Student: An exposed tryptophan sits among arginines on this target, a HEAT repeat domain-containing protein from Bradyrhizobium. What does such a surface ask of a 92-residue minibinder?

The target is: MTGARSASFTHDALRALVTRDDAASLATLRTAAADADQFIRRTAIEIIGRHPNGQGLRDVVLTALTDTSDYVVRASCEVIKDRAWNEAHDAVARLLRSPSPATRQVAIRALGKIWRPTDFEAVRRIYNCDAVLAVKREAAWVLRAQATAADWRQLFEDLRGDDLPRHRAWACELAAAFGGPTTIPIMDALCADRDGHVRKAAEKAITTLRARRSDDDNSDSVGTERR

The starting binder is: MSAMERREKLFDLARSIEISSKRQYEEDEDGWVDKDVYKENLKHVKQLKELLKALKERGVKDKDLYKMVERLIKDGEKLLRRMERIKEKQKE

The predicted pose of the binder on its target:
Amino acid sequence: MTGARSASFTHDALRALVTRDDAASLATLRTAAADADQFIRRTAIEIIGRHPNGQGLRDVVLTALTDTSDYVVRASCEVIKDRAWNEAHDAVARLLRSPSPATRQVAIRALGKIWRPTDFEAVRRIYNCDAVLAVKREAAWVLRAQATAADWRQLFEDLRGDDLPRHRAWACELAAAFGGPTTIPIMDALCADRDGHVRKAAEKAITTLRARRSDDDNSDSVGTERR
Amino acid sequence: MSAMERREKLFDLARSIEISSKRQYEEDEDGWVDKDVYKENLKHVKQLKELLKALKERGVKDKDLYKMVERLIKDGEKLLRRMERIKEKQKE
């Protein structure tokens, strides 16, 4: 008769523990995180994430990243994201290969908060290959936020041909931030984009690039002296 | 489809809507709405309402499940209204 275990915890009782800072409350959350009922485990993980002393149960949240229930795994990802627990990186990165689109999406969001440079190519592959729009959008957003001078060009080429105007506009932003004189002709072409927001972004990028090109032309003497 | 499987499916759908909502708020500085994103969120809210109706018709007795589904519908409708306002400004 397993109903007794379910009757030992209710969601409301677990939620009430968020305002209790005693050791018994934390012990109760640890026990609930190992309950047979996946929905009880999920609630325990969520409460640990919000608890003022939830740091003391970090091991519980890390274990939950390998829970048999995606419901619990996703709650753990949200806690990792909110608390930026970097030690969870490799476990979260493995979730990029989850068969669940919701889990992949949350894993990408969490990686955005505990980012490592090697994540760029893994997340870029998801942007290019994932079938689910919500997952692709999450990947593009995180890649845009994490782009660097070393890797912006691959993302730029991906985004400038994207069906979504928002992503084509982001390509213009990348060009403005990282590009040089050779990106100006590409921005000129985007000034004829079918979407008005993209055209505006391209025009702004050209203004920025021309200002930088003027500075770069002057840097032949200054560049020699830029130590 | 068992009640547990239906609940997991409902939660997966609800998480997709929640994540899209947060992304739209974070992207709001751009001042526009992608048409495909709007259509996807509209579809998800419709699916949540259909599932809520099915749960009520079957007499499912799970107070927390009903609270979660109703909150997610409310959040999805709030997102759609925000997207509608942005779309109106795009026409100006």
């Amino acid at each position: 008769m397993t109903g007794a275990r379910s009757a030992s915890f209710t969601h409301d009782a677990l939620r009430a523990l968020v305002t209790r800072d005693d050791a018994a409350s934390l012990a109760t959350l640890r026990t609930a995180a190992a309950d047979a009922d996946q929905f009880i485990r999920r609630t325990a993980i969520e409460i640990i994430g919000r608890h003022p002393n939830g740091q003391g149960l970090r091991d519980v949240v890390l274990t939950a990243l390998t829970d048999t229930s995606d419901y619990v795994v996703r709650a753990s990802c949200e806690v990792i994201k909110d608390r930026a627990w970097n030690e969870a990186h490799d476990a979260v990165a493995r979730l990029l290969r989850s068969p669940s689109p919701a889990t992949r999406q949350v894993a990408i969001r969490a990686l955005g908060k505990i980012w490592r440079p090697t994540d760029f190519e893994a997340v870029r592959r998801i942007y290019n290959c994932d079938a689910v729009l919500a997952v692709k959008r999450e990947a593009a957003w995180v890649l845009r936020a994490q782009a660097t001078a070393a890797d912006w060009r691959q993302l730029f080429e991906d985004l400038r041909g994207d069906d979504l105007p928002r992503h084509r506009a982001w390509a213009c932003e990348l060009a403005a931030a990282f590009g040089g004189p050779t990106t100006i002709p590409i921005m000129d072409a985007l000034c004829a984009d079918r979407d008005g927001h993209v055209r505006k972004a391209a025009e702004k990028a050209i203004t920025t690039l021309r200002a930088r090109r003027s500075d770069d032309d002057n840097s032949d003497s200054v560049g020699t002296e830029r130590r | 489809m068992s009640a547990m499987e239906r609940r997991e499916k409902l939660f997966d759908l609800a998480r997709s809507i929640e994540i899209s909502s947060k992304r739209q708020y974070e992207e709001d500085e751009d001042g526009w709405v992608d048409k495909d994103v709007y259509k996807e969120n509209l579809k998800h809210v419709k699916q949540l309402k259909e599932l809520l109706k099915a749960l009520k018709e079957r007499g499912v007795k799970d107070k927390d499940l009903y609270k979660m589904v109703e909150r997610l519908i409310k959040d999805g409708e709030k997102l759609l209204r925000r997207m509608e306002r942005i779309k109106e400004k795009q026409k100006e």

Tutor: None of these binders has been made or assayed, so every structure and outcome is a prediction. Each round is compared with the parent sequence, the best design up to that point.

Student: The first change is V37Q, in the binder's second helix, where Val37 rests against target Arg137. What happens?

Tutor: Predicted binding is about the same, so the parent sequence stays. Gln37 only grazes target Leu133 and Arg137. That arginine trades its salt bridge with binder Glu27 for bridges with Asp34 and Asp36, so gains may offset losses.

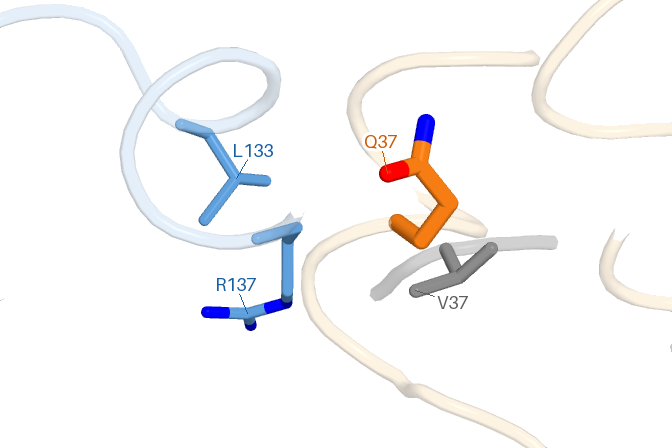
V37Q near target Leu133 and Arg137, with the old side chain gray, the new one orange and target residues blue. Throughout, dashed lines are the polar contacts of just the one model drawn; the description keeps to bonds found in a majority of the models.

Student: What about F11Y/R15D, in the first helix? Phe11 touches target Arg42 and Tyr71, and binder Arg15 lies close to that same arginine.

Tutor: This is a far better predicted binder, and both changes carry forward. Tyr11 lies against target Phe39 and Tyr71, while Asp15 touches Tyr71 and forms salt bridges with target Arg42 and Arg74. Turning repulsion into attraction plausibly helps, though neither change is seen alone.

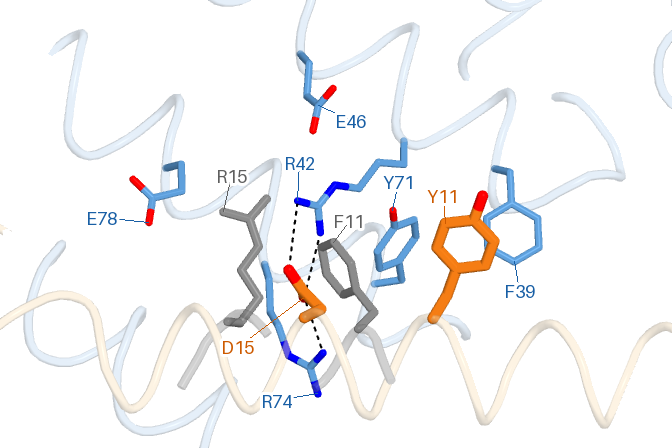
F11Y/R15D with target Phe39, Arg42, Tyr71 and Arg74.

Student: Binder Arg7, earlier in that helix, leans on target Phe39. How does R7H do?

Tutor: By the model, it is less likely to bind, so Arg7 stays. His7 has no lasting target contact, perhaps because it is too short to reach.

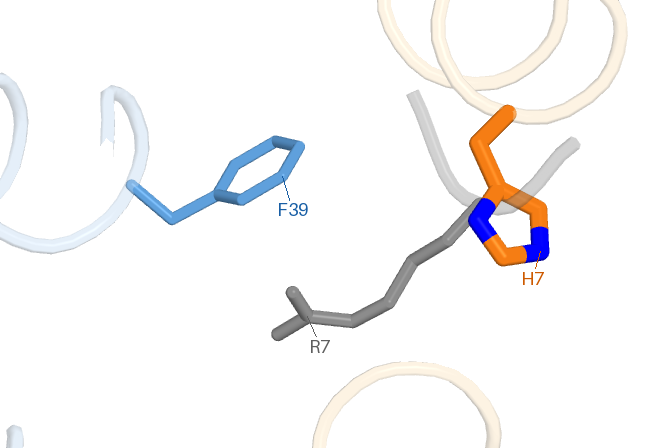
R7H beside target Phe39.

Student: And D30S? Asp30, in the binder's loop, forms a salt bridge with target Arg166.

Tutor: That gives a poorer predicted binder and is dropped. Ser30 finds no steady partner, which suggests the negative charge is useful beside this arginine.

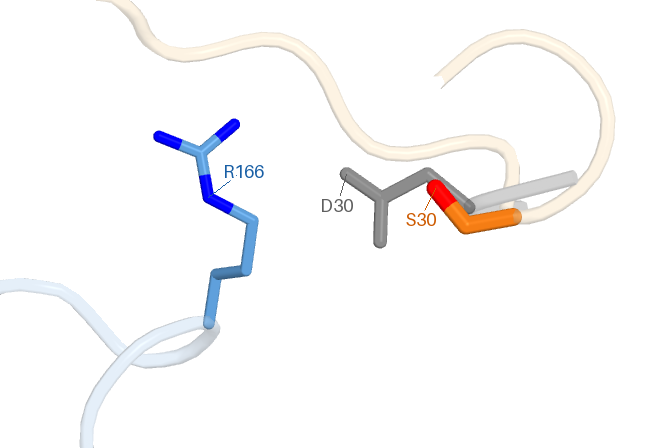
D30S beside target Arg166.

Student: R7N returns to the arginine on target Phe39. What does asparagine do?

Tutor: The model sees little difference, and the parent sequence stands. Asn7 also lets go of Phe39, so losing that contact cannot by itself explain the histidine result.

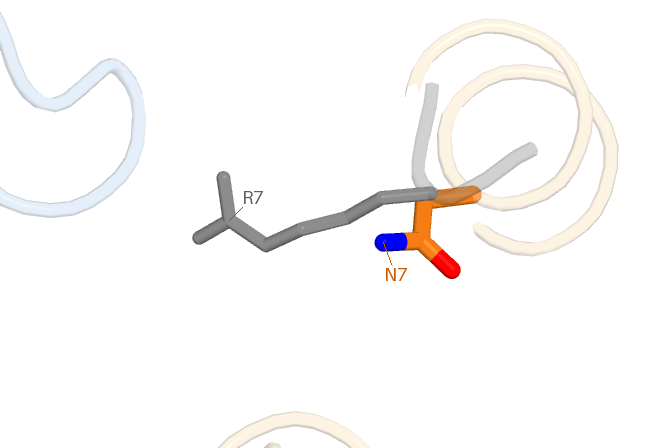
R7N, with the old binder laid onto the new pose.

Student: In the first helix, Arg23 pairs with target Glu138 and touches Trp141, but sits near the target's positive Arg109. What comes of R23W?

Tutor: It is about as likely to bind, by the model, and is not kept. Trp23 merely brushes Arg109 and Glu138. Relief from repulsion may balance the lost salt bridge and packing.

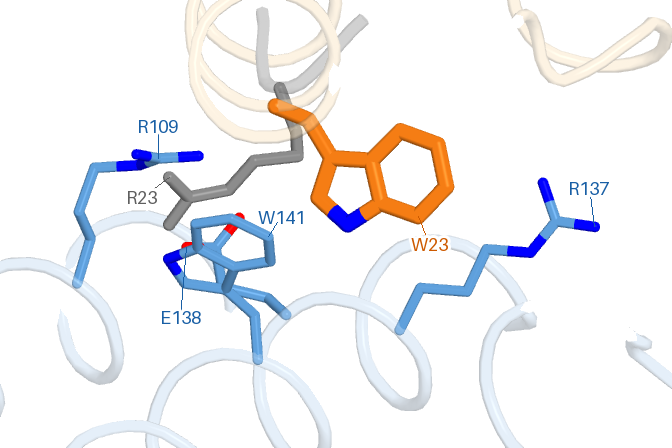
R23W among target Arg109, Arg137, Glu138 and Trp141.

Student: How about Q24L/D64E? Gln24 in the first helix skims target Arg137, and Asp64 in the third has no stable contact.

Tutor: The pair makes a better predicted binder and becomes the parent sequence. Leu24 has no steady partner here, but Glu64 reaches the target's His11 and bridges to its Arg15, despite the target's Asp12 nearby. Glutamate's extra length may help, although leucine could contribute by favoring the helix.

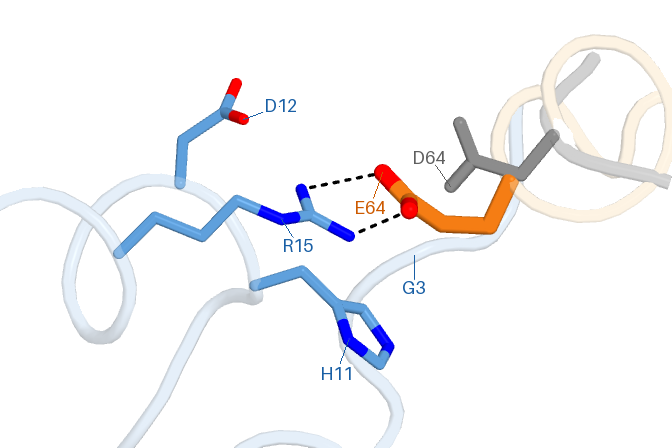
D64E with target His11, Asp12 and Arg15.

Student: D12W/D62W replaces the binder's own Asp12, which pairs with target Arg74, and Asp62, a loop residue with no regular contact. What follows?

Tutor: The design is far less likely to bind, by the model, and is set aside. No reliable pose emerges, so there are no new contacts to read. Exchanging a salt bridge for bulk is a possible cause, but either tryptophan could be responsible.

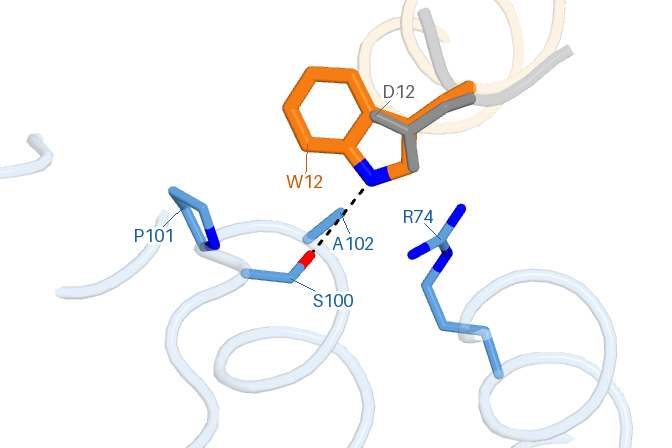
D12W with target Arg74, Ser100, Pro101 and Ala102.

Student: Take D15Y/W32E. Asp15 engages target Arg42, Arg74 and Tyr71, while the binder's loop residue Trp32 lies against target Pro165, Arg166 and His197.

Tutor: The result is a much poorer predicted binder, and neither change stays. The pose shifts, with Tyr15 on target Ala102 and Val106, and Glu32 holding only His197. Both the lost salt bridges and the lost aromatic packing probably cost something.

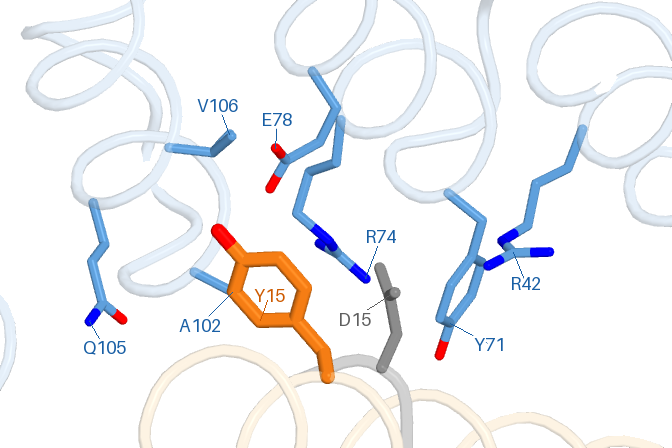
D15Y with target Arg42, Tyr71, Arg74, Ala102 and Val106.

Student: What of E8R/R23K? Glu8, in the first helix, hydrogen-bonds to target Gln38, and Arg23 meets target Glu138 and Trp141.

Tutor: By the model, binding is less likely, so the parent sequence holds. Arg8 touches Gln38 without the hydrogen bond, while Lys23 keeps both partners. Added positive charge facing an arginine-rich target may hurt, but the two effects cannot be separated.

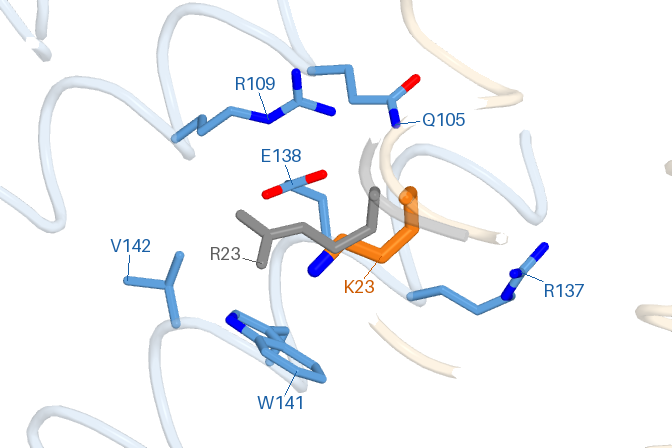
R23K with target Arg109, Glu138 and Trp141.

Student: D15K/E27A alters the aspartate between target Arg42 and Arg74, plus first-helix Glu27, which touches target Trp141 and makes a backbone hydrogen bond to Arg166. How does it fare?

Tutor: It is a far poorer predicted binder and is discarded. The binder shifts, Lys15 sits on target Ala102 near the like-charged Arg74, and Ala27 hardly reaches Arg166. Repulsion and reduced packing may both contribute.

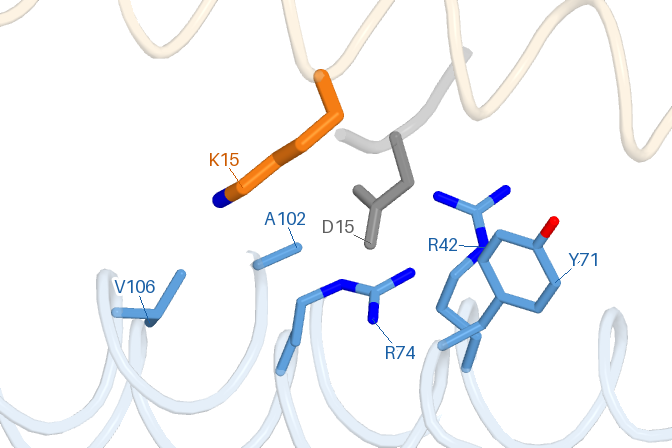
D15K with target Arg42, Tyr71, Arg74 and Ala102.

Student: And I19G/K63Y? Ile19, in the first helix, nestles against target Arg74, Ala102 and Gln105, while Lys63 in the third has no steady partner.

Tutor: The model makes this one less likely to bind, and it is not kept. Gly19 retains only a backbone hydrogen bond to target Arg109, and Tyr63 adds no lasting contact. Glycine removes packing and may loosen the helix, though tyrosine's share is unknown.

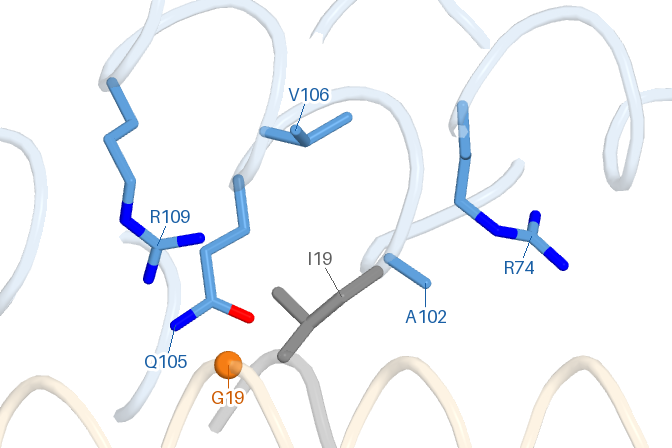
I19G with target Arg74, Ala102, Gln105, Val106 and Arg109.

Student: D15Y/K22Q changes the aspartate bridging target Arg42 and Arg74, along with first-helix Lys22, which grazes target Glu78 and Arg109. What is the verdict?

Tutor: It is much less likely to bind, by the model, so both are dropped. Tyr15 touches target Arg74, Ala102 and Val106 and hydrogen-bonds to Glu78, while Gln22 hydrogen-bonds to Arg109. These bonds apparently cannot replace the salt bridges.

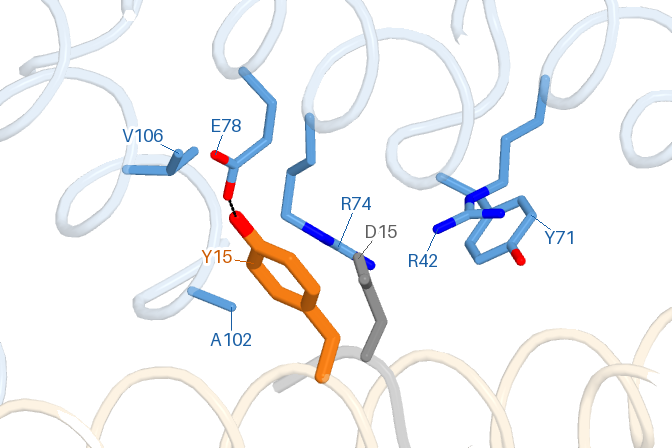
D15Y with target Arg42, Arg74, Glu78, Ala102 and Val106.

Student: What does E27L do to the position that touches target Trp141 and has the backbone bond to Arg166?

Tutor: It yields a better predicted binder, the new parent sequence. Leu27 keeps that bond and fits against target Trp141, Arg166 and Trp170. A nonpolar side chain probably suits those tryptophan rings better than a carboxylate does. Elsewhere, binder Lys22 pairs with target Glu78, and binder Asp34 with Arg166.

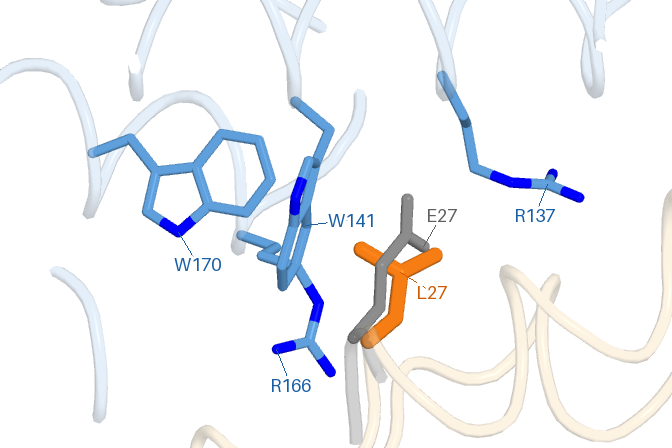
E27L with target Arg137, Trp141, Arg166 and Trp170.

Student: So Lys22 now bridges to target Glu78, with target Lys81 close by. How about K22R?

Tutor: That is a poorer predicted binder, and lysine stays. Arg22 keeps the bridge but lies near target Arg109 instead. One like-charged neighbor replaces another, so the contacts offer no clear explanation.

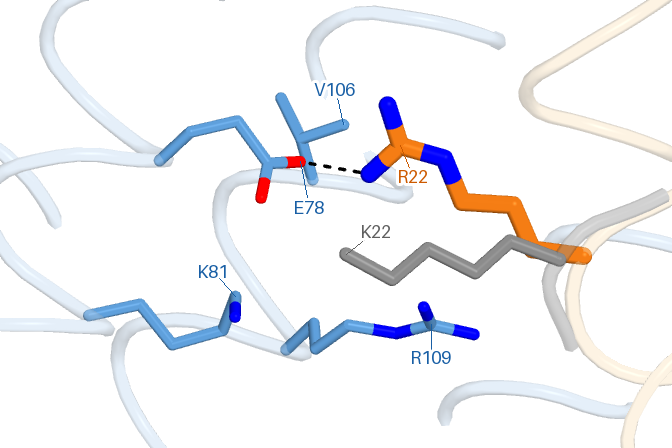
K22R with target Glu78, Lys81, Val106 and Arg109.

Student: R23E reverses the charge that pairs with target Glu138, beside Trp141 and Arg109. What happens?

Tutor: Binding becomes less likely, by the model, so Arg23 remains. Glu23 bridges to target Arg137 and Arg166, but binder Asp15 loses its packing on target Tyr71, as does Ile19 on target Arg74. The new pairings may pull the helix from a better seat.

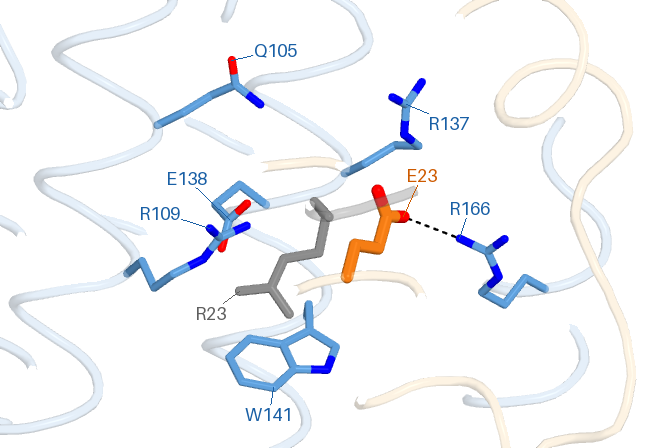
R23E with target Arg109, Arg137, Glu138, Trp141 and Arg166.

Student: And E8S, at the glutamate that touches and hydrogen-bonds to target Gln38?

Tutor: Predicted binding is essentially level, and the parent sequence is retained. Ser8 only skims target Gln38 and Phe39, so the hydrogen bond seems dispensable.

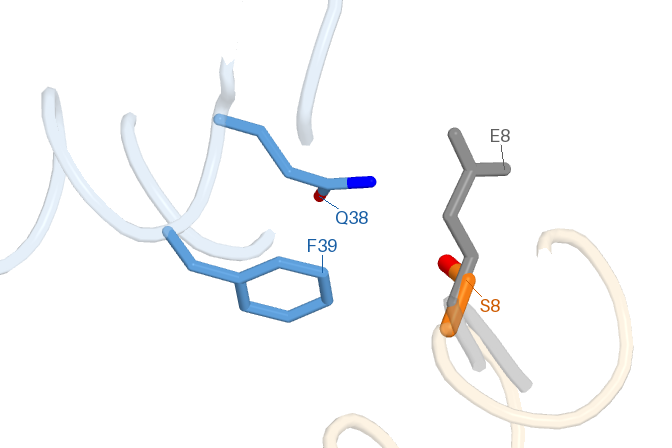
E8S beside target Gln38 and Phe39.

Student: Asp28, late in the binder's first helix, makes no steady target contact. What does D28T bring?

Tutor: The design is more likely to bind, by the model, and the change is kept. Thr28 has no steady contact either, so the effect seems indirect. Binder Leu27 and Asp36 gain contacts with target Arg137, and Trp32 a hydrogen bond to target His197, while Ile19 leaves target Ala102 and Lys22 loses its bridge. The cause remains uncertain.

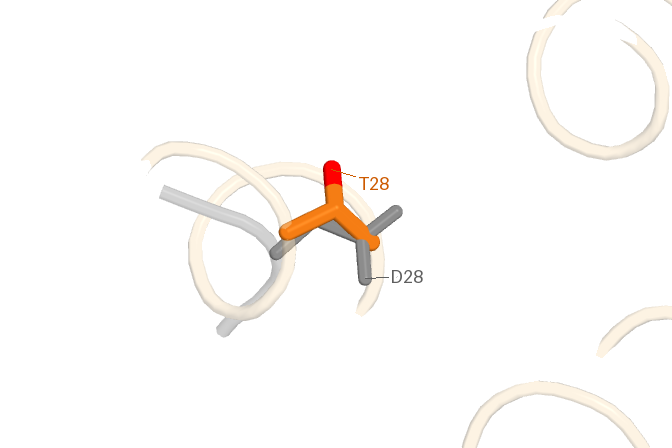
A close-up of D28T on the binder.

Student: Which design comes out best overall?

Tutor: The one carrying F11Y/R15D/Q24L/E27L/D28T/D64E. It is a far better predicted binder than the start, with a confidently modelled interface.

Its sequence is: MSAMERREKLYDLADSIEISSKRLYELTEDGWVDKDVYKENLKHVKQLKELLKALKERGVKDKELYKMVERLIKDGEKLLRRMERIKEKQKE

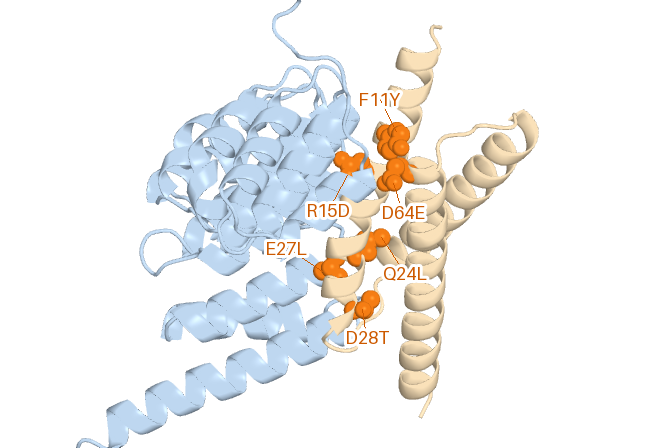
The whole final complex, with the target pale blue, the binder pale orange and side chains that differ from the start as orange spheres.

Student: What does this target want from a binder, then?

Tutor: The predictions favor acids facing its arginines: binder Asp15 between target Arg42 and Arg74, Asp12 at target Arg74, Asp30 at target Arg166, and Glu64 at target Arg15. They also favor nonpolar or aromatic packing: binder Leu27 against target Trp141 and Trp170, Tyr11 on target Phe39 and Tyr71, Ile19 by target Gln105 and Val106, and Trp32 by target Pro165 and His197. Single changes support Leu27 and Asp30, along with Thr28 just off the interface; the others rest on paired changes.

The predictions disfavor histidine at binder position 7, arginine at 22 and glutamate at 23. They also disfavor designs with a positive or bulky residue at 15, tryptophan at 12 or glycine at 19. Even on this arginine-rich surface, a new salt bridge is not enough, and an acid seems favored only where it leaves the surrounding packing intact.